Binder design against an M67 family metallopeptidase

The target was an M67 family metallopeptidase from Emcibacteraceae.

Target sequence: MTLRVPRSCLDQIRAAGQDAYPLEACGLLIGRDGEVMQVVPADNISATPDKAFEVDPQTLIHWQKKLRGTGRCILGSYHSHPDHPAAPSGRDRVRITEDGQLWVILSVTPDGAGEINFFQAQEGDFAPLKVSVF

Starting minibinder, the first template: NKEEENEKFNEEFLKILDKYYIDGKVKDFEEYKKELKELLKKYPGQVAMKQLMPYILKYLKKLHEEYKKNQ

A model of the two together, with the target as the first chain:
Amino acid sequence: MTLRVPRSCLDQIRAAGQDAYPLEACGLLIGRDGEVMQVVPADNISATPDKAFEVDPQTLIHWQKKLRGTGRCILGSYHSHPDHPAAPSGRDRVRITEDGQLWVILSVTPDGAGEINFFQAQEGDFAPLKVSVF
Amino acid sequence: NKEEENEKFNEEFLKILDKYYIDGKVKDFEEYKKELKELLKKYPGQVAMKQLMPYILKYLKKLHEEYKKNQ
Repeated sequence: MTLRVPRSCLDQIRAAGQDAYPLEACGLLIGRDGEVMQVVPADNISATPDKAFEVDPQTLIHWQKKLRGTGRCILGSYHSHPDHPAAPSGRDRVRITEDGQLWVILSVTPDGAGEINFFQAQEGDFAPLKVSVF
Repeated sequence: NKEEENEKFNEEFLKILDKYYIDGKVKDFEEYKKELKELLKKYPGQVAMKQLMPYILKYLKKLHEEYKKNQ
């Protein structure tokens, strides 16, 4: 399955990661099955935001209310890895609860945003997800 | 279809929210948690919300503890 993602959404994820450095940025992907339509930032409410992320649940609740009747839904989340690869960490792996979850990871350094990689949870691990940018 | 399922899930989620999350307060966290978990069982295709539900539950528990302290 190839996920369709607007270039503007990728640019927004990069900007969020750069703005949060050296802390982890996080946010939501919103759209329909097979297509991201927008991304929205969320405050990282983790007690250790330099090493972990916790999506602000008020953002989750706000968007669930806002999406009523629109046919769009929350598809998953993104988060950044300051000074680490755009690949699942051990902390990310222990948080997998079910196959099919969409995870988006951005690498960020002092030089700027690096790779953005998309994953789908599969058999207790992360499978790379193909993306078509448009 | 998937779009209809998403709308049904969202309507039920918001009804549960309205019942237990009133004016920033959570009085009955354990019943709230139970209903949210049962909702996720009813809609197994809602994998994104299953991923994100722990954040919601942690926040609701925090609000419940604050409610108890301020009674």

All structures and binding outcomes here were predicted by computation, and none was measured.

The first design put isoleucine in place of Tyr59, in the binder's third helix, and was predicted to bind far more weakly. The tyrosine had rested against the target's Pro57 and Gln58, and with isoleucine the binder could not be placed reliably on the target. A short, branched side chain probably could not cover the surface that the ring had. The template stayed as it was.

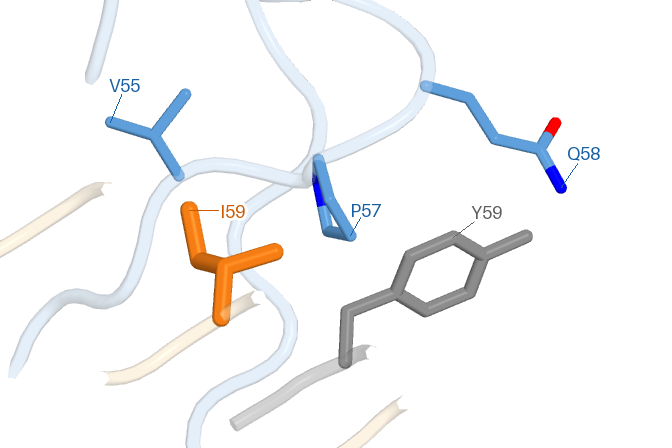
Isoleucine in place of Tyr59 near target Val55, Pro57 and Gln58, with the old side chain gray, the new one orange and the target's residues blue. Each close-up shows one of several predicted models, with close polar atoms joined by dashes; the text follows the consensus of the predictions, so the two can differ.

Lysine in place of Val47 and valine in place of Ala48, both in the third helix, sharply reduced predicted binding and were dropped. Val47 had lain against target Glu98, Gly100 and Gln101, and Ala48 against target Leu75. No dependable complex was obtained after the swaps. The larger side chains may have crowded a close approach between the proteins, but neither swap could be blamed alone.

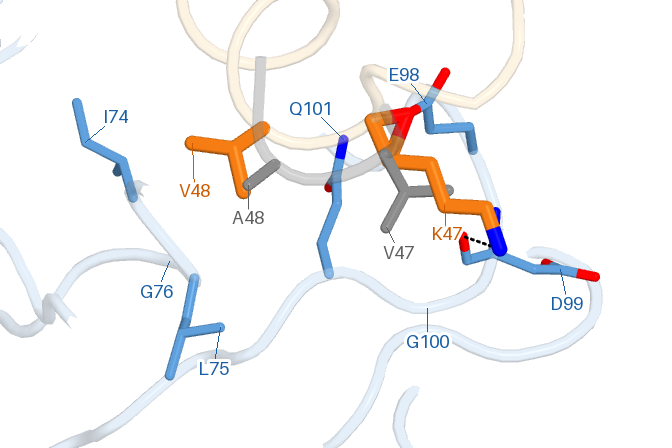
Lysine in place of Val47 and valine in place of Ala48, beside target Ile74 to Gly76 and Glu98 to Gln101.

With tyrosine in place of Leu52, in the third helix, predicted affinity rose. The leucine had touched target Leu60. Tyrosine kept that contact, reached target Gly76 and hydrogen-bonded to the backbone and side chain of target Ser77, while the binder's Gln51 gave up its own bond to that serine. The binder's Asn6 also gained contacts with target Gly71 and Arg72. The ring probably filled space beside the target's strand that leucine had left open. This design became the template.

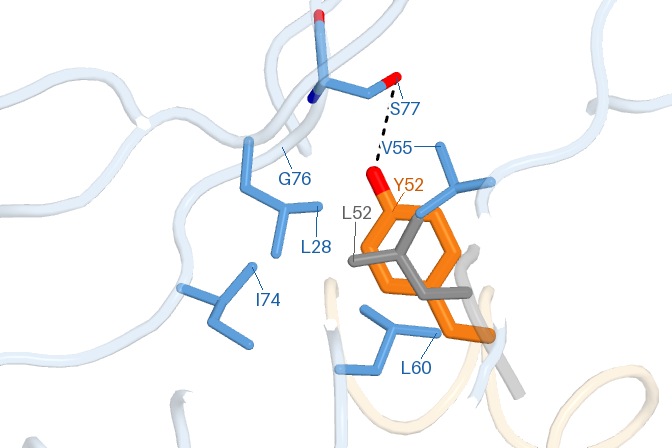
Tyrosine in place of Leu52, among target Leu28, Val55, Leu60, Ile74, Gly76 and Ser77.

Glutamine in place of Glu3, in the first helix, and tryptophan in place of the binder's Leu60, in the third, were together expected to hurt badly. Glutamine stayed against target Arg32 and Gly71 but, being uncharged, lost the salt bridge to the arginine. Tryptophan pressed on target Ile61, which the leucine had only grazed. The lost charge pair, the added bulk or both could have been responsible, and neither swap was kept.

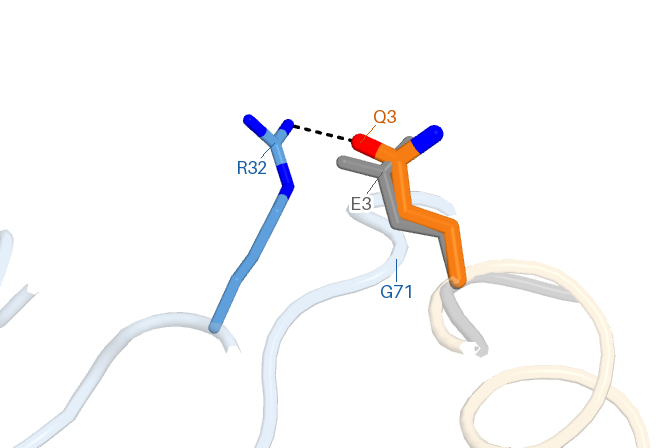
Glutamine in place of Glu3, next to target Arg32 and Gly71.

Glutamate in place of Lys8 was predicted to be neutral and was not adopted. Neither side chain at this first-helix position made lasting contact with the target, which was probably why a reversal of charge mattered so little. Elsewhere, the binder's Tyr55 lost its hydrogen bond to target Arg95, while its Asn6 and Glu7 settled against target Gly71.

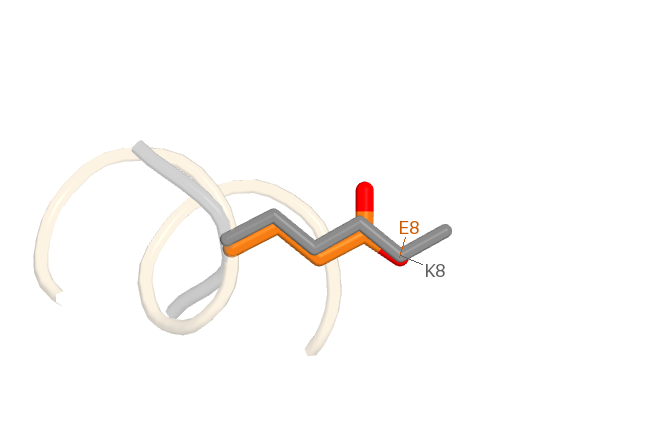
Glutamate in place of Lys8, with no target residue near enough to draw.

A design with glutamate in place of Tyr59 was predicted to bind more weakly and was set aside. In the template, the ring spanned target Pro57, Gln58 and Ile61. Glutamate still touched Pro57 and formed a hydrogen bond to Gln58, but no longer reached Ile61. Taken with the earlier isoleucine, this suggested that the patch suited a broad, flat side chain, and that a new polar bond did not make up for the lost coverage.

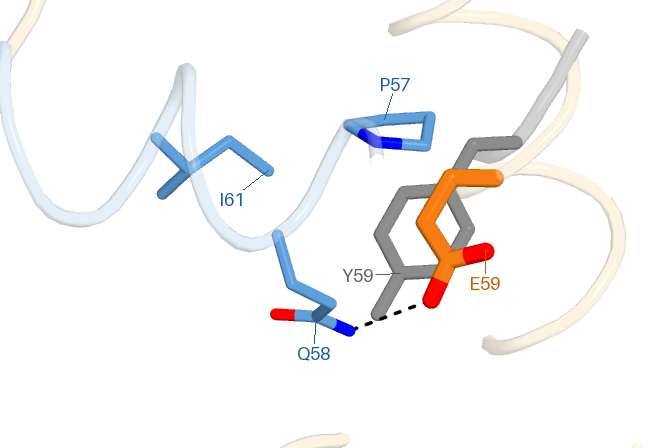
Glutamate in place of Tyr59, facing target Pro57, Gln58 and Ile61.

Serine in place of Lys2, at the start of the first helix, left predicted binding essentially unchanged. The lysine had leaned on target Asp33, whereas serine made no persistent contact. That contact apparently contributed little, or was offset by new packing further along the helix against target Gly71 and Lys65. The template kept its lysine.

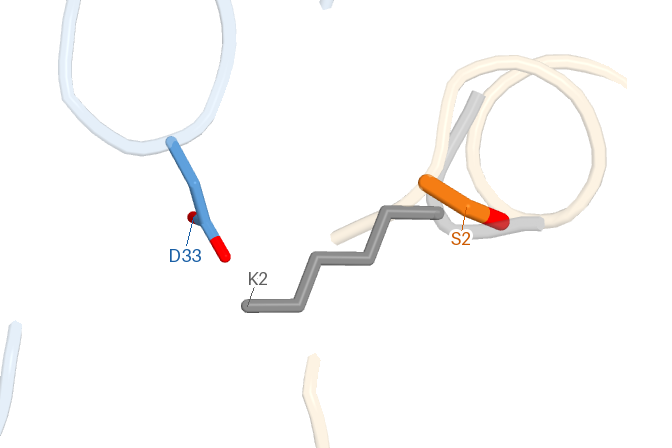
Serine in place of Lys2, near target Asp33.

Histidine in place of Phe9, in the first helix, was predicted to be deleterious and was discarded. Both rings only brushed target Gln64, so the direct contacts did not explain the result. One possibility was that the more polar histidine supported the binder's own helical packing less well than phenylalanine.

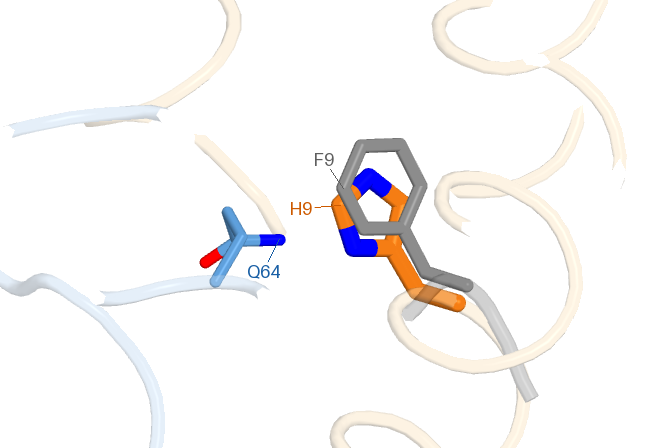
Histidine in place of Phe9, near target Gln64.

When glutamine in place of Phe9 was combined with arginine in place of Lys50, in the third helix, predicted affinity fell steeply. Arginine preserved the lysine's packing and salt bridge with target Glu98. Glutamine lost even the light touch on target Gln64, and the binder's Asn6 let go of target Gly71 and Arg72. Given the histidine result, a polar residue at position 9 was the likelier cause, although arginine was not tested alone. Both swaps were dropped.

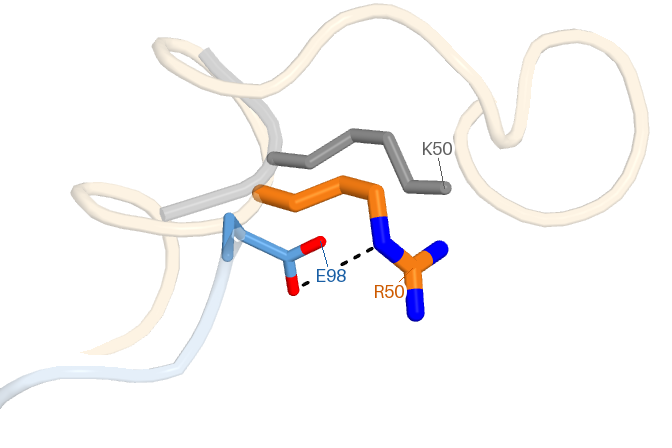
Arginine in place of Lys50, beside target Glu98.

Arginine in place of Asn6, in the first helix, was expected to hurt severely and was not retained. The asparagine had hydrogen-bonded to the backbone of target Gly71 and nestled against Arg72 and Cys73 in the same loop. With arginine, the binder's position on the target was uncertain. A long, positive side chain plausibly fitted poorly against this loop, close to the target's own Arg32 and Arg72.

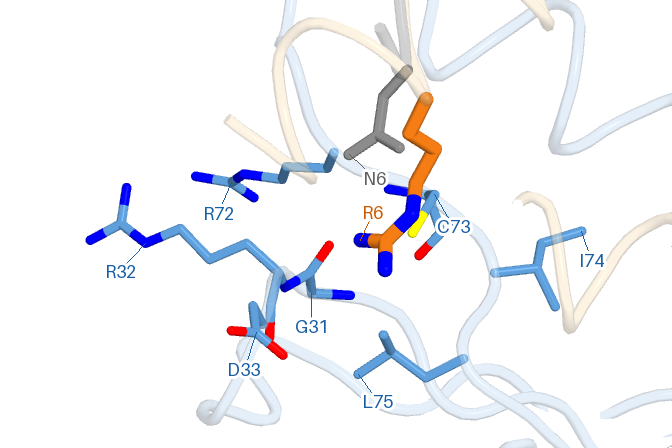
Arginine in place of Asn6, overlaid on the template's pose beside target Gly31 to Asp33 and Arg72 to Leu75.

Predicted binding was reduced by lysine in place of Gln51, in the third helix. The glutamine had hydrogen-bonded to the backbone of target Arg95, Thr97 and Glu98 and to the side chains of Thr97 and Gln101. Lysine retained only the Arg95 backbone bond and packing against Gln101, and brought its positive charge close to that arginine. An amide can both donate and accept hydrogen bonds, which probably suited this loop better than an amine that only donates. Gln51 stayed.

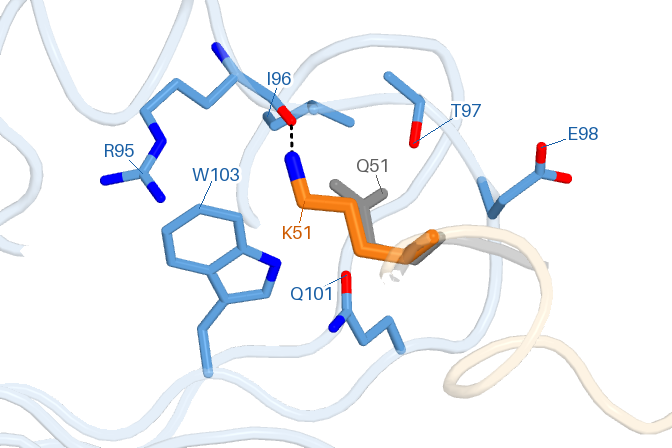
Lysine in place of Gln51, with target Arg95 to Glu98, Gln101 and Trp103.

Phenylalanine in place of Tyr52 was predicted to bind about as tightly as the template. Without the hydroxyl, the hydrogen bonds to target Ser77 disappeared, but the ring sat among target Leu28, Leu60, Ile74, Gly76 and Ser77. This suggested that the earlier gain over leucine came mainly from an aromatic ring filling a largely nonpolar pocket, with the hydroxyl optional. Tyrosine remained in the template.

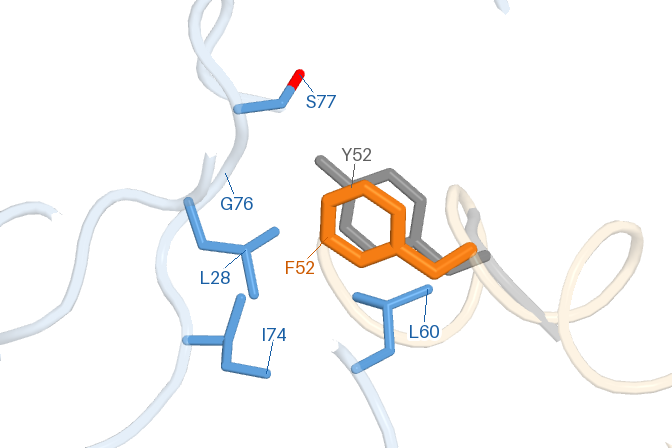
Phenylalanine in place of Tyr52, among target Leu28, Leu60, Ile74, Gly76 and Ser77.

Methionine in place of Ala48 and alanine in place of Tyr55, both in the third helix, were predicted to be strongly deleterious. Methionine extended past target Ile74 and Leu75 to Gly76 and Gln101. Alanine at 55 lost the tyrosine's hydrogen bond to target Arg95 and only skimmed Glu54 and Pro57. Methionine's wider reach may have meant crowding, while alanine may have left a gap. The effects could not be separated, and neither swap was carried forward.

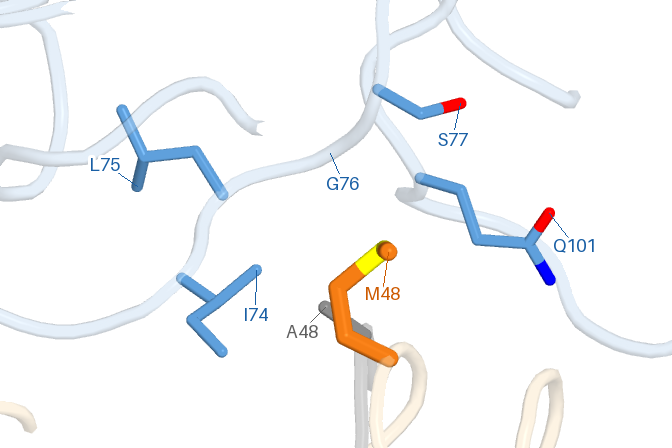
Methionine in place of Ala48, beside target Ile74 to Ser77 and Gln101.

With leucine in place of Ala48 as the only swap, predicted affinity fell a long way. The alanine's methyl group had fitted against target Ile74 and Leu75, and the leucine design yielded no trustworthy arrangement of the two proteins. This isolated what the valine and methionine designs had hinted at: the helix seemed to pass too close to the target's strand to allow a larger residue. Alanine was kept.

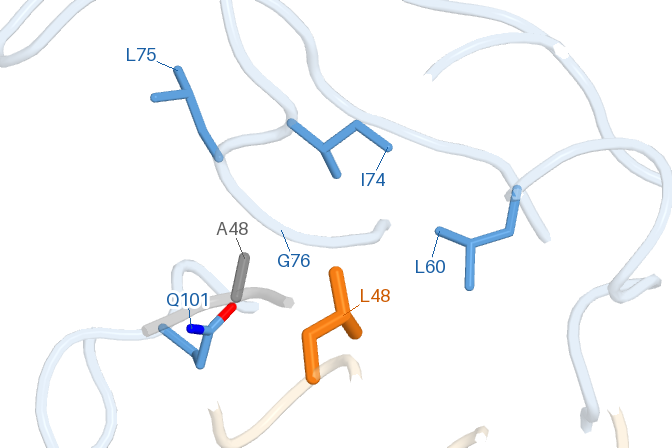
Leucine in place of Ala48, near target Leu60, Ile74 to Gly76 and Gln101.

Glutamine in place of both Glu7, in the first helix, and Tyr55 was expected to make little difference. Glu7 had hydrogen-bonded to the backbone of target Gly69, Thr70 and Gly71, and glutamine kept the Gly69 bond while resting on Gly71. At 55, glutamine still lay against target Glu54 and traded the bond to Arg95 for one to the backbone of target Val55. Both sites seemed to accept another hydrogen-bonding side chain, though opposing effects could have cancelled. The template was not changed.

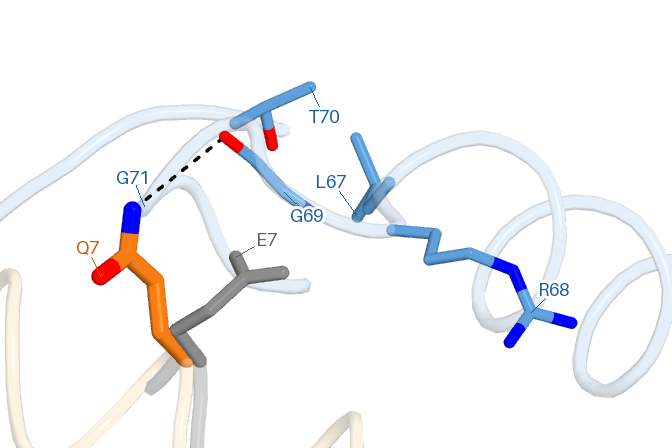
Glutamine in place of Glu7, along target Leu67 to Gly71.

A design with isoleucine in place of Leu14, in the first helix, and glutamate in place of Lys25, in a loop, was predicted to bind more tightly. Isoleucine met target Lys65 and Arg68 just as leucine had, and position 25 had no regular contact before or after. New packing appeared elsewhere, with the binder's Phe9, Leu17 and Ile56 meeting target Gln64, Lys65 and Ile61, respectively. The binder may have seated more snugly on that target helix, but neither swap could be credited alone. Both entered the template.

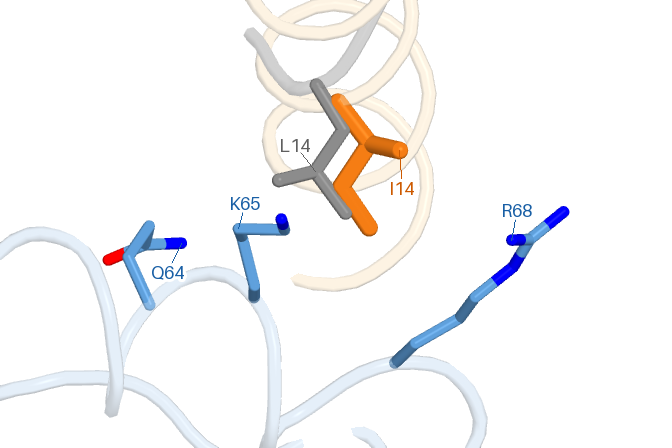
Isoleucine in place of Leu14, facing target Gln64, Lys65 and Arg68.

Phenylalanine in place of Tyr32, in the binder's second helix, was predicted to be beneficial and was carried into the template. Neither residue was in steady touch with the target, and the rest of the interface was unaltered, so the contacts offered no explanation. Removing the hydroxyl might have suited the binder's own fold.

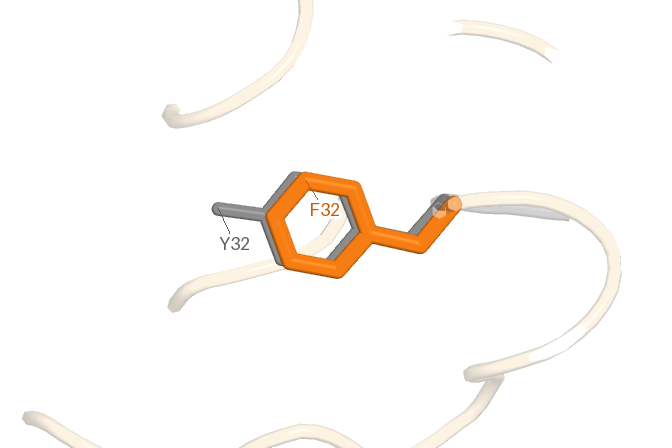
Phenylalanine in place of Tyr32, with no target residue close enough to show.

Tyrosine in place of Lys2, together with glutamate in place of Val47, greatly reduced predicted binding. Lys2 had touched target Asp33, and Val47 had sat against target Gly100 and Gln101; the new design had no well-defined bound position. Glutamate would have put a negative charge near target Glu98 and Asp99, making repulsion a plausible cause, although the tyrosine could not be cleared. Both swaps were discarded.

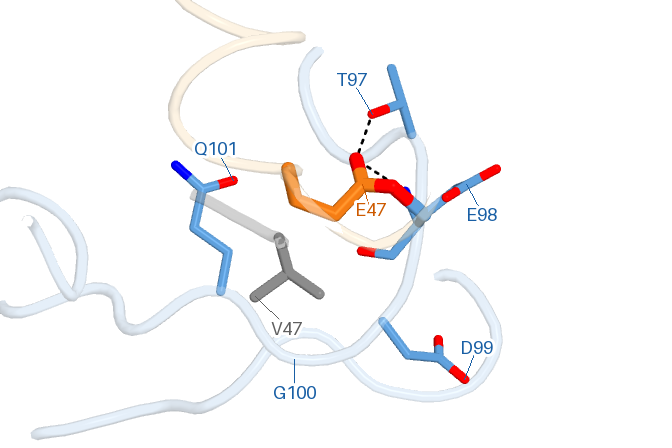
Glutamate in place of Val47, beside target Thr97 to Gln101.

Arginine in place of Asn6, tried on the updated template, was predicted to bind more weakly and was not kept. Arginine touched only target Cys73, giving up the asparagine's backbone hydrogen bond to Gly71 and its packing against Gly71 and Arg72. The binder's Glu3 also lost its salt bridge to target Arg32. As before, a long, positive residue appeared to unsettle this end of the first helix.

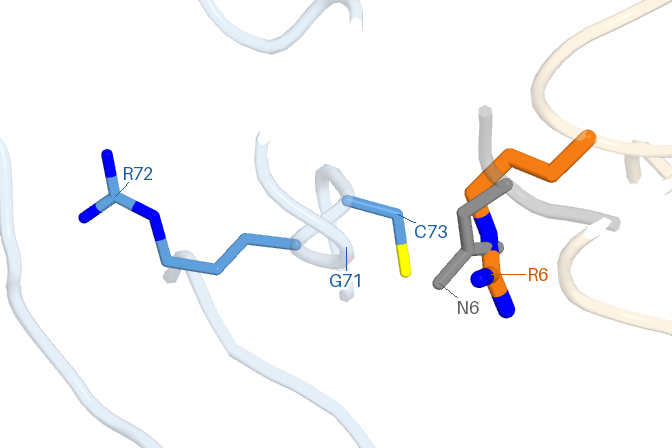
Arginine in place of Asn6, next to target Gly71, Arg72 and Cys73.

The best design overall carried isoleucine in place of Leu14, glutamate in place of Lys25, phenylalanine in place of Tyr32 and tyrosine in place of Leu52. It was predicted to bind far more tightly than the starting minibinder.

Final sequence: NKEEENEKFNEEFIKILDKYYIDGEVKDFEEFKKELKELLKKYPGQVAMKQYMPYILKYLKKLHEEYKKNQ

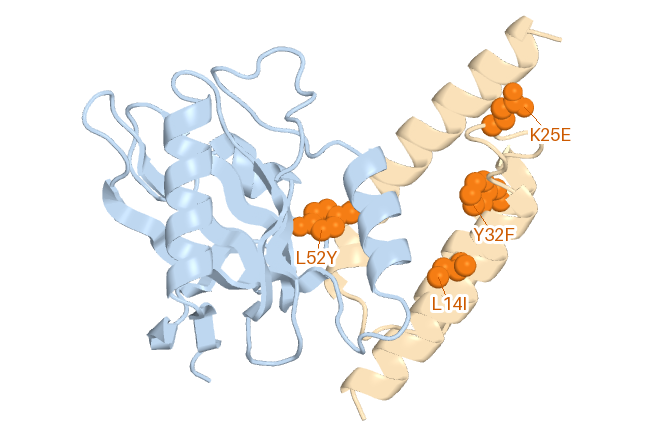
The whole final complex, with the target pale blue, the binder pale orange and the side chains that differ from the start as orange spheres.

The predictions favored a binder that met this target with its first and third helices. On the third helix, they favored an aromatic ring at 52, either tyrosine or phenylalanine, for the pocket by target Leu60 and Ser77, and tyrosine at 59 across target Pro57, Gln58 and Ile61. They also preferred a small alanine at 48 against target Ile74 and Leu75, and glutamine at 51 to hydrogen-bond with the target from Arg95 to Gln101. Valine at 47, a positive residue at 50 facing target Glu98 and a hydrogen-bonding side chain at 55 completed that face, though these positions were changed only in paired swaps.

On the first helix, the predictions favored a compact asparagine at 6 against the target's Gly71 loop and a nonpolar phenylalanine at 9, with less certain support for an acid at 3 opposite target Arg32. Isoleucine at 14 with glutamate at 25, and phenylalanine at 32 away from the interface, were also expected to help. The predictions argued against added bulk at 48, positive charge at 6 or 51, polar residues at 9, loss of the ring at 59 and, more tentatively, either charge at 47.